User: The target is the DUF1737 domain-containing protein from Methylopila.

Target sequence: MKLYRLLTGPDDSAFCKRVSGALSKGWALAGSPSLTYDPVRQTVIAAQAVTKEVPDVEFSDEIKLSDW

Starting nanobody, numbered sequentially: QVQLQESGGGLVQAGGSLRLSCAASGGDDYYNAMAWFRQAPGKAREFAAGIRLFSGTTDYEDSVKGRFTISRDNAKNTMYLQMNSLKPEDTAVYYCAAFEADEGESIRKERYVDYWGKGTQVTVSS

This is the structural model for those sequences.
Amino acid sequence: MKLYRLLTGPDDSAFCKRVSGALSKGWALAGSPSLTYDPVRQTVIAAQAVTKEVPDVEFSDEIKLSDW
Amino acid sequence: QVQLQESGGGLVQAGGSLRLSCAASGGDDYYNAMAWFRQAPGKAREFAAGIRLFSGTTDYEDSVKGRFTISRDNAKNTMYLQMNSLKPEDTAVYYCAAFEADEGESIRKERYVDYWGKGTQVTVSS
Repeated sequence: MKLYRLLTGPDDSAFCKRVSGALSKGWALAGSPSLTYDPVRQTVIAAQAVTKEVPDVEFSDEIKLSDW
Repeated sequence: QVQLQESGGGLVQAGGSLRLSCAASGGDDYYNAMAWFRQAPGKAREFAAGIRLFSGTTDYEDSVKGRFTISRDNAKNTMYLQMNSLKPEDTAVYYCAAFEADEGESIRKERYVDYWGKGTQVTVSS
């Protein structure tokens, strides 16, 4: 089964560490990152999709994606 | 690994107030959500209140809604739980929790917690 995450957060070093952490667990980048400005928070929001192939596992609502 | 240290527990009479603190220190671990869980004697540990650190969005178990207020001081890496109108059934060990949660993932589930504090006792007497 293929899992999907859309990682979002402020455009800062913590976000880069989050994406790097996912890569270290075997997630792959899916497409280019997106950036947008949030005028309420006055900050740039980054988004990066990642996917992971997890054989012999069926998706359920009990899956916590960040554990994989 | 990040360390979570609770403080502010104690004995209080029913109707009283307490403010719990959870200071996060050490480690380089990523987390974007924090919560308070509590365990009453002889019961399972249950969610009480949670907060998403970037958005500030809060969530409360129904039994504490309107009485408890969770907040976070990002500059101090400290989460707070203001507990008002305390009842004897609020007697429990209160645990600070921190975890990574993607958007749409629950912040209520105990099994999703990545890091736990050691807990602080709150006792509410009649």

Expert: Every structure and binding outcome here is a computed prediction, not a measurement.

User: The first trial is Glu105→Tyr + Asp114→Ser in the binder's CDR3. Glu105 hydrogen-bonds to the backbone of target Leu65, while Asp114 forms a salt bridge with target Lys64 near the like-charged Asp67. What happens?

Expert: Computed binding goes down sharply, and the starting design remains the incumbent, the best so far. The variant cannot be placed reliably on the target. Losing the acidic contacts may be responsible, but the two replacements cannot be judged separately.

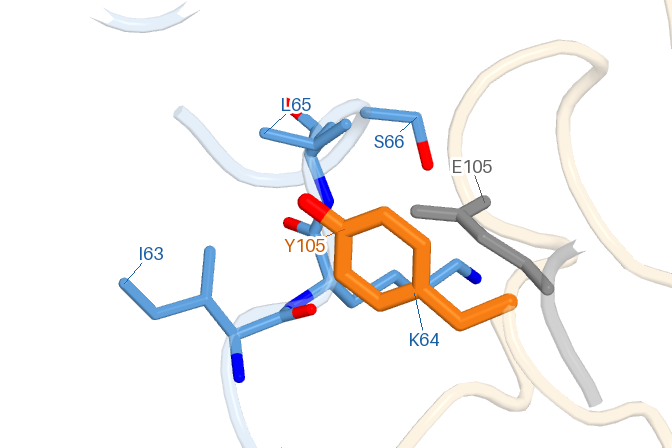
Glu105→Tyr overlaid on the earlier pose near target Ile63, Lys64, Leu65 and Ser66, with the old side chain gray, the new orange and the target blue. Throughout, dashed lines are the polar contacts of just the one model drawn; the text counts only contacts that most of the models share.

User: What about Ala101→Glu in CDR3, where the alanine just grazes target Arg18?

Expert: It is predicted to be strongly deleterious and is dropped. No dependable pose emerges. Perhaps another acid between binder Glu100 and Asp102 concentrates too much negative charge, despite the nearby arginine.

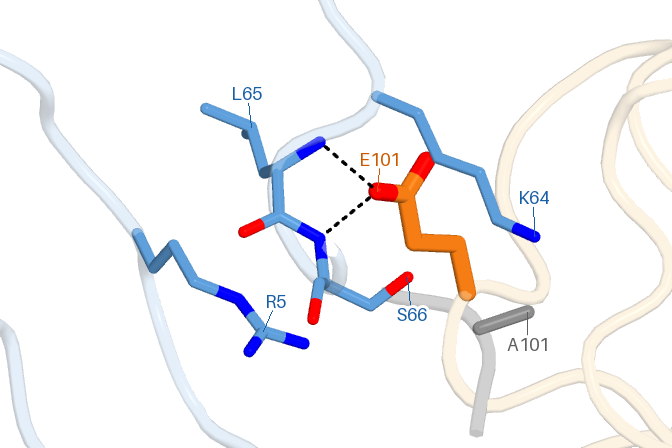
Ala101→Glu with target Arg5, Lys64, Leu65 and Ser66.

User: Next is Arg111→Phe + Asp114→Leu in CDR3. Arg111 lies against target Glu62, pairing with its charge and hydrogen-bonding to its backbone, and Asp114 pairs with target Lys64.

Expert: This variant is predicted to bind far more weakly, so the incumbent stays. Its placement is uncertain. Hydrophobic side chains cannot form either salt bridge, a plausible cause, though neither loss is isolated.

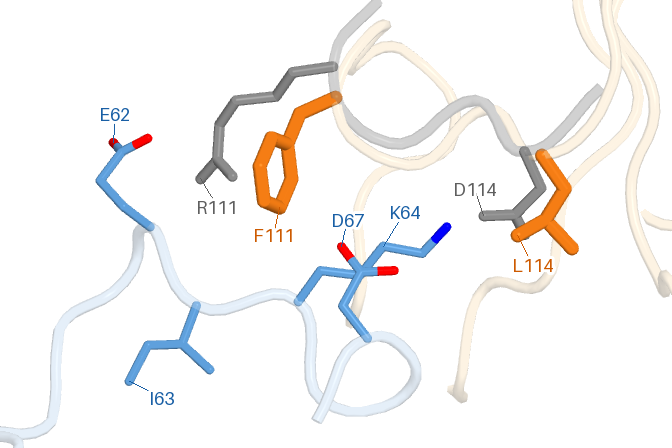
Arg111→Phe + Asp114→Leu overlaid on the earlier pose, with target Glu62, Ile63, Lys64 and Asp67.

User: How does Tyr30→Phe + Phe99→Ala fare? Tyr30 in CDR1 rests on target Ala14 and Arg18, and Phe99 in CDR3 brushes target Lys64.

Expert: Computed binding goes up, making this the incumbent. Phe30 rests on target Arg18, Ala99 still skims target Lys64, and binder Tyr112 gains a hydrogen bond to the backbone of target Asp61. Less bulk at 99 might let CDR3 settle differently, but either replacement could supply the gain.

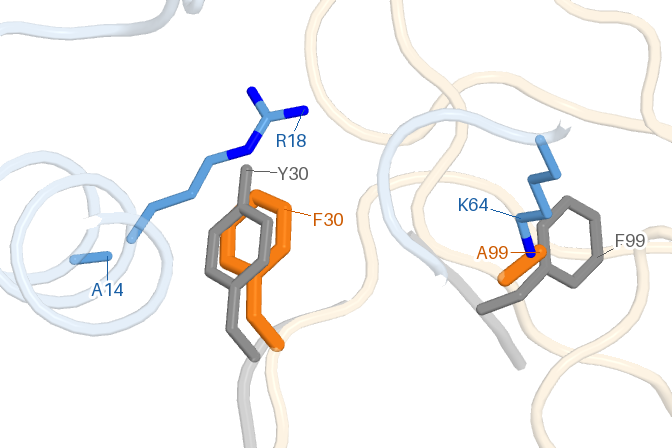
Tyr30→Phe + Phe99→Ala with target Ala14, Arg18 and Lys64.

User: And Ala101→Tyr + Tyr112→Phe in CDR3? Ala101 hardly reaches target Arg18. Tyr112 has that bond to target Asp61 and lies along target Lys64, making a backbone hydrogen bond there.

Expert: The pair is predicted to be beneficial, and both are carried forward. Tyr101 makes a backbone hydrogen bond with target Arg18. Phe112 gives up the Asp61 bond, keeps the Lys64 one and lies across target Glu62, Ile63 and Lys64.

Elsewhere, binder Asp28 and Lys109 gain hydrogen bonds to target Lys17 and Asp61 respectively, and binder Asp102 meets target Leu65, while binder Glu100 loses its backbone bond to target Ser66. The broader contact may explain the gain, which cannot be assigned to one replacement.

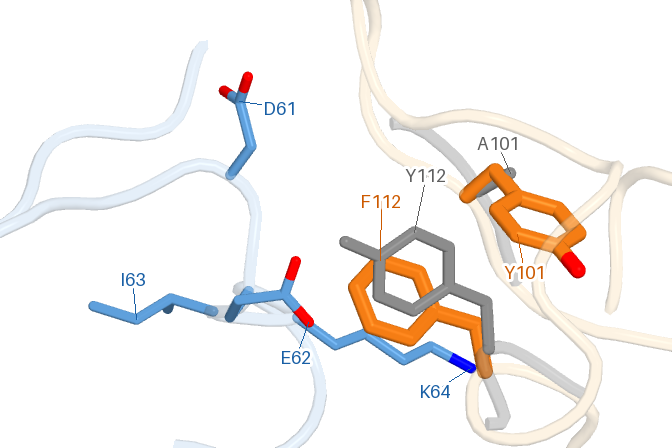
Ala101→Tyr + Tyr112→Phe with target Asp61, Glu62, Ile63 and Lys64.

User: Binder Phe30 leans on target Arg18. What does restoring the hydroxyl with Phe30→Tyr do?

Expert: It is predicted to be neutral, so Phe30 stays. Tyr30 contacts target Ala14 and Arg18, and binder Glu100 regains its bond to target Ser66. The hydroxyl seems unimportant, hinting that Phe99→Ala matters more in the earlier pair, although the background now differs.

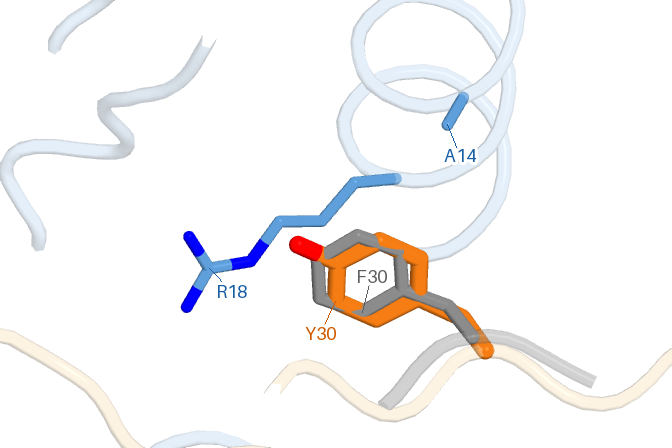
Phe30→Tyr with target Ala14 and Arg18.

User: Asp28 in CDR1 has a backbone hydrogen bond and a salt bridge with target Lys17. What follows from Asp28→Glu?

Expert: Computed binding goes down steeply, and Asp28 is retained. Glu28 holds no lasting target contact, though binder Glu100 recovers its bond to target Ser66. Since the charge is unchanged, the extra methylene probably spoils the local geometry.

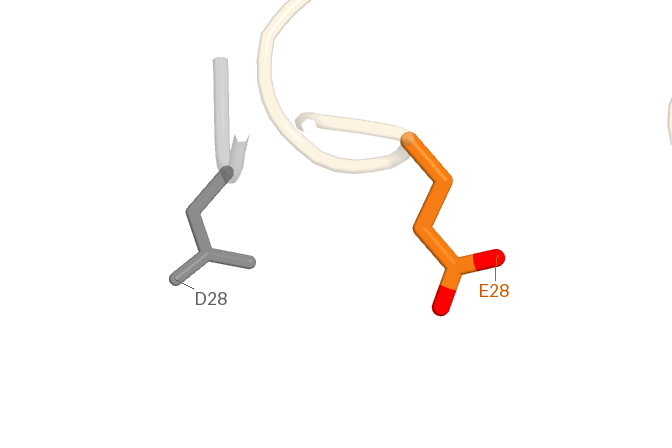
Asp28→Glu with the old binder overlaid on the new pose and no target residue near enough to draw.

User: What about Arg111→Ile, where the arginine lies against target Glu62 and pairs with its charge?

Expert: The variant is predicted to bind more weakly and is set aside. Ile111 only grazes target Glu62, and the likely cost is leaving that carboxylate without this polar partner.

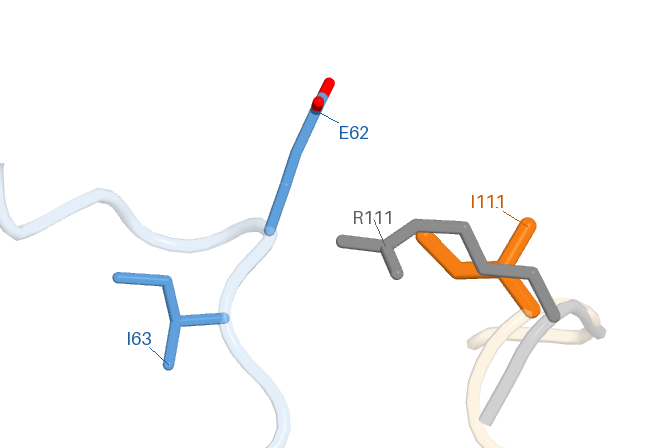
Arg111→Ile with target Glu62 and Ile63.

User: And Arg111→His, at that same salt bridge to target Glu62?

Expert: Computed binding is about unchanged, and the incumbent keeps Arg111. His111 hydrogen-bonds to target Glu62. Set beside isoleucine, this suggests that a hydrogen bond can stand in for the salt bridge here.

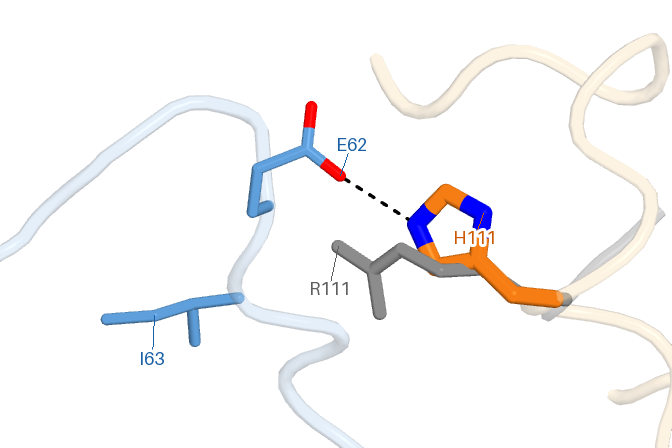
Arg111→His with target Glu62 and Ile63.

User: Binder Tyr101 has a backbone hydrogen bond with target Arg18. How does Tyr101→Leu do?

Expert: It is predicted to bind more tightly and becomes the incumbent. Leu101 keeps that bond, and binder Glu100 regains its backbone bond to target Ser66. The latter also returns in trials without a gain, so the contacts do not fully explain this one. Leucine may simply fit the loop better.

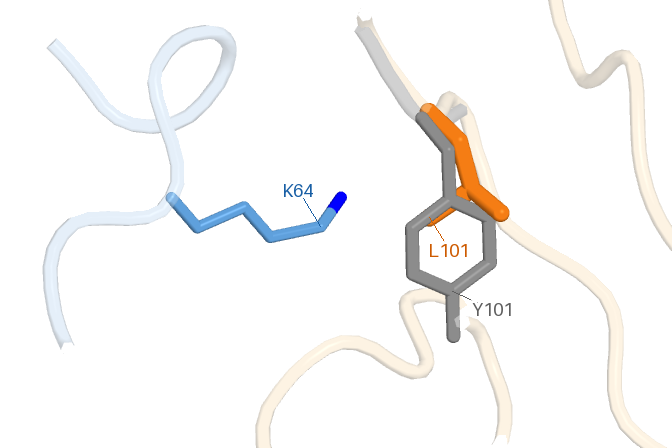
Tyr101→Leu with target Lys64.

User: Binder Phe30 now sits against target Ala14 and Arg18. What about Phe30→Trp?

Expert: That replacement is predicted to be strongly deleterious, so Phe30 remains. Trp30 touches the same residues, leaving the cause unclear. Its larger ring may fit poorly against a helix that accommodates phenylalanine or tyrosine.

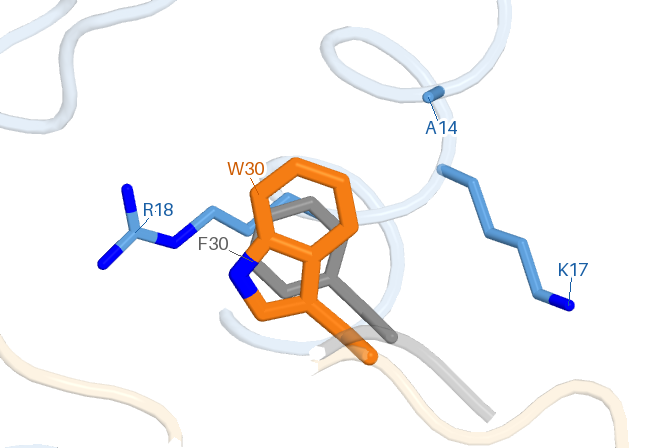
Phe30→Trp with target Ala14, Lys17 and Arg18.

User: Next comes Phe54→Pro + Phe112→Tyr. Phe54 in CDR2 covers target Pro10, Arg41, Thr43 and Ile45. Phe112 contacts target Ile63 and Lys64, with a backbone bond to the latter.

Expert: Computed binding goes down, and neither is kept. Pro54 reaches only target Pro10, while Tyr112 holds target Lys64 but loses Ile63. Binder Asp102, Glu105 and Lys109 lose contacts with target Leu65, Lys64 and Asp61 respectively, although binder Glu103 gains a hydrogen bond to target Thr8. Reduced packing at either site could be responsible.

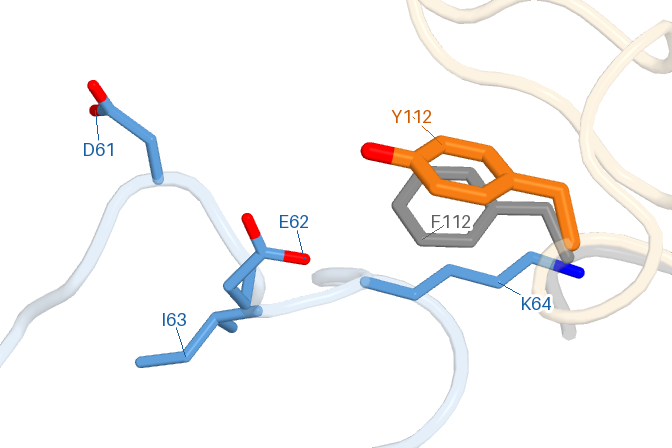
Phe112→Tyr with target Asp61, Glu62, Ile63 and Lys64.

User: What does Phe112→Ala do alone, replacing the ring beside target Ile63 and Lys64?

Expert: It is predicted to be deleterious, and the incumbent stands. Ala112 keeps the backbone bond to target Lys64 but loses the packing, and the other contacts shift as in the previous trial. The ring therefore seems to provide contact surface and support the surrounding loop.

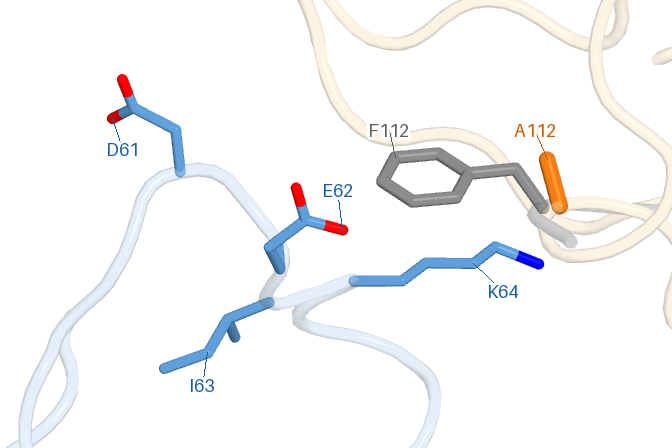
Phe112→Ala with target Asp61, Glu62, Ile63 and Lys64.

User: And Leu101→Gln + Arg111→His? Leu101 has its backbone bond with target Arg18. Arg111 now bonds to the backbones of target Asp61 and Glu62, besides its salt bridge.

Expert: This variant is predicted to bind much more weakly and is discarded. Gln101 has no persistent contact, and His111 keeps only the bond to target Glu62's backbone. Binder Asp28 loses its bond to target Lys17, and binder Glu100 its packing against target Arg18 and bond to Ser66, though binder Lys109 gains a salt bridge with target Glu62. Histidine alone is predicted to be neutral in an earlier background, so glutamine is the likelier cause, but a joint effect is possible.

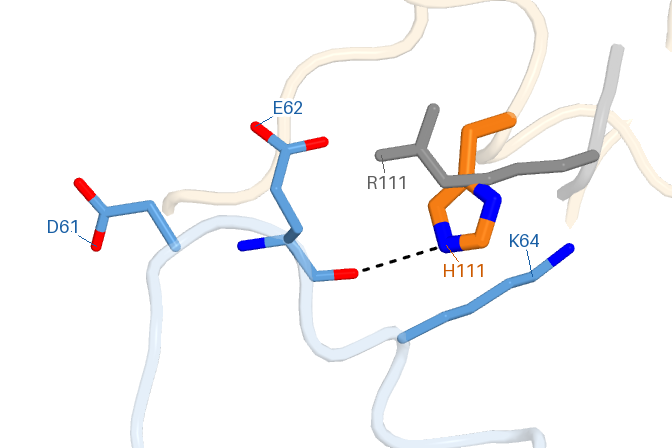
Arg111→His with target Asp61, Glu62 and Lys64.

User: Ser55 in CDR2 lightly touches target Arg41. What about Ser55→Glu?

Expert: Computed binding stays roughly level, so Ser55 remains. Glu55 lies against target Arg41 without forming a salt bridge, which may be why the opposite charge adds little.

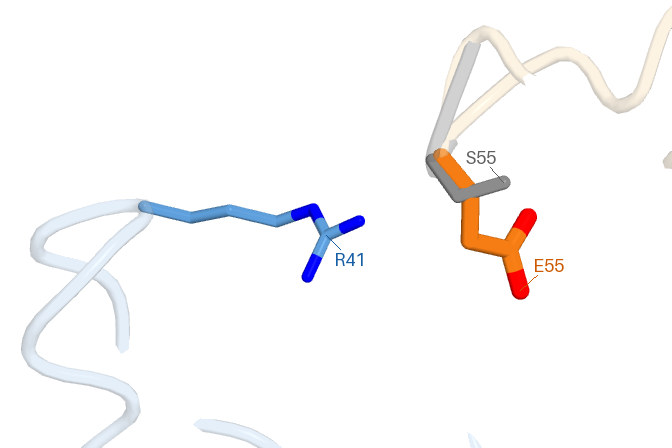
Ser55→Glu with target Arg41.

User: How about Ala99→Leu, where the binder's alanine now has no stable target contact?

Expert: It is predicted to be neutral and is not adopted. Leu99 makes no stable contact either. Binder Glu100 and Arg111 lose their hydrogen bonds to target Ser66 and Asp61 respectively, suggesting that those bonds are dispensable.

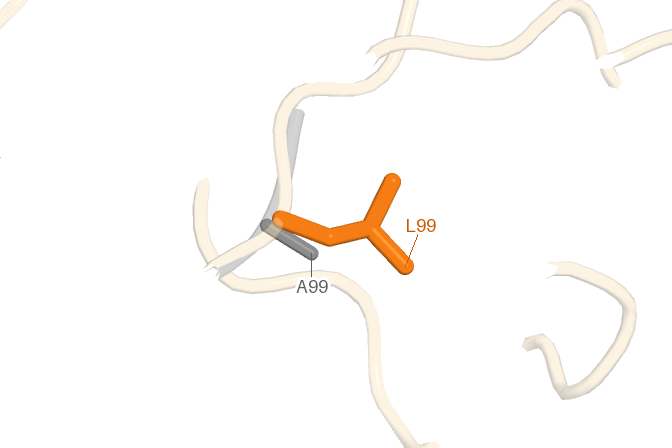
Ala99→Leu, with no target residue near enough to draw.

User: And Thr57→Ser in CDR2, where the threonine has no consistent target contact?

Expert: Computed binding is essentially the same, and Thr57 stays. Ser57 does not engage the target either, so the missing methyl probably matters little.

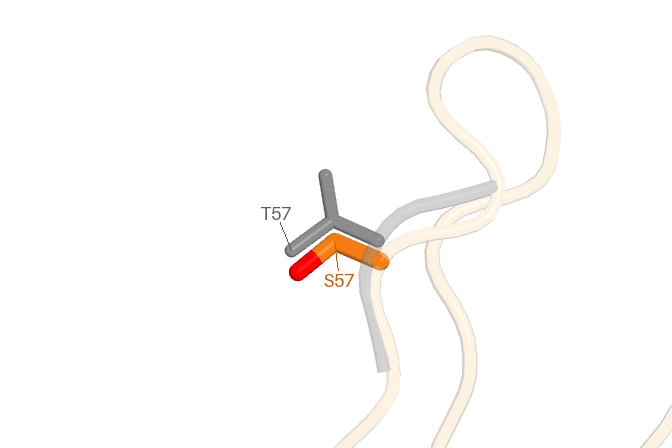
Thr57→Ser, with no target residue near enough to draw.

User: Which design is best overall?

Expert: The incumbent, carrying Tyr30→Phe + Phe99→Ala + Ala101→Leu + Tyr112→Phe, is predicted to bind far more tightly than the start, with a confidently modelled interface.

Its sequence is: QVQLQESGGGLVQAGGSLRLSCAASGGDDFYNAMAWFRQAPGKAREFAAGIRLFSGTTDYEDSVKGRFTISRDNAKNTMYLQMNSLKPEDTAVYYCAAAELDEGESIRKERFVDYWGKGTQVTVSS

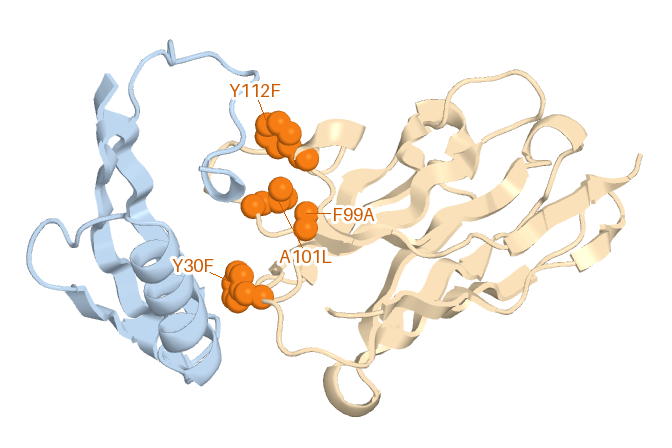
The final complex, with the target pale blue, the binder pale orange and side chains differing from the start as orange spheres.

User: What does this target want from a binder?

Expert: The predictions favor a CDR3 that follows target residues 61 to 66 and matches the nearby charges. Binder Glu100 and Asp102 pair with target Arg5 and Arg18, while binder Glu105 and Asp114 engage target Leu65 and Lys64, though none of these acids is tested alone. On the binder, leucine is favored at 101, phenylalanine at 112, and at 111 a polar partner for target Glu62, namely arginine or, in one background, histidine.

In the other loops, the predictions favor a short aspartate at 28 and phenylalanine or tyrosine at 30. Binder Phe54 covers the patch around target Pro10 and Ile45, although its contribution is not isolated. Binder positions 55, 57 and 99 tolerate the single replacements tried.

The predictions argue against glutamate at binder 28 or 101, tryptophan at 30, isoleucine at 111, alanine at 112 and probably glutamine at 101.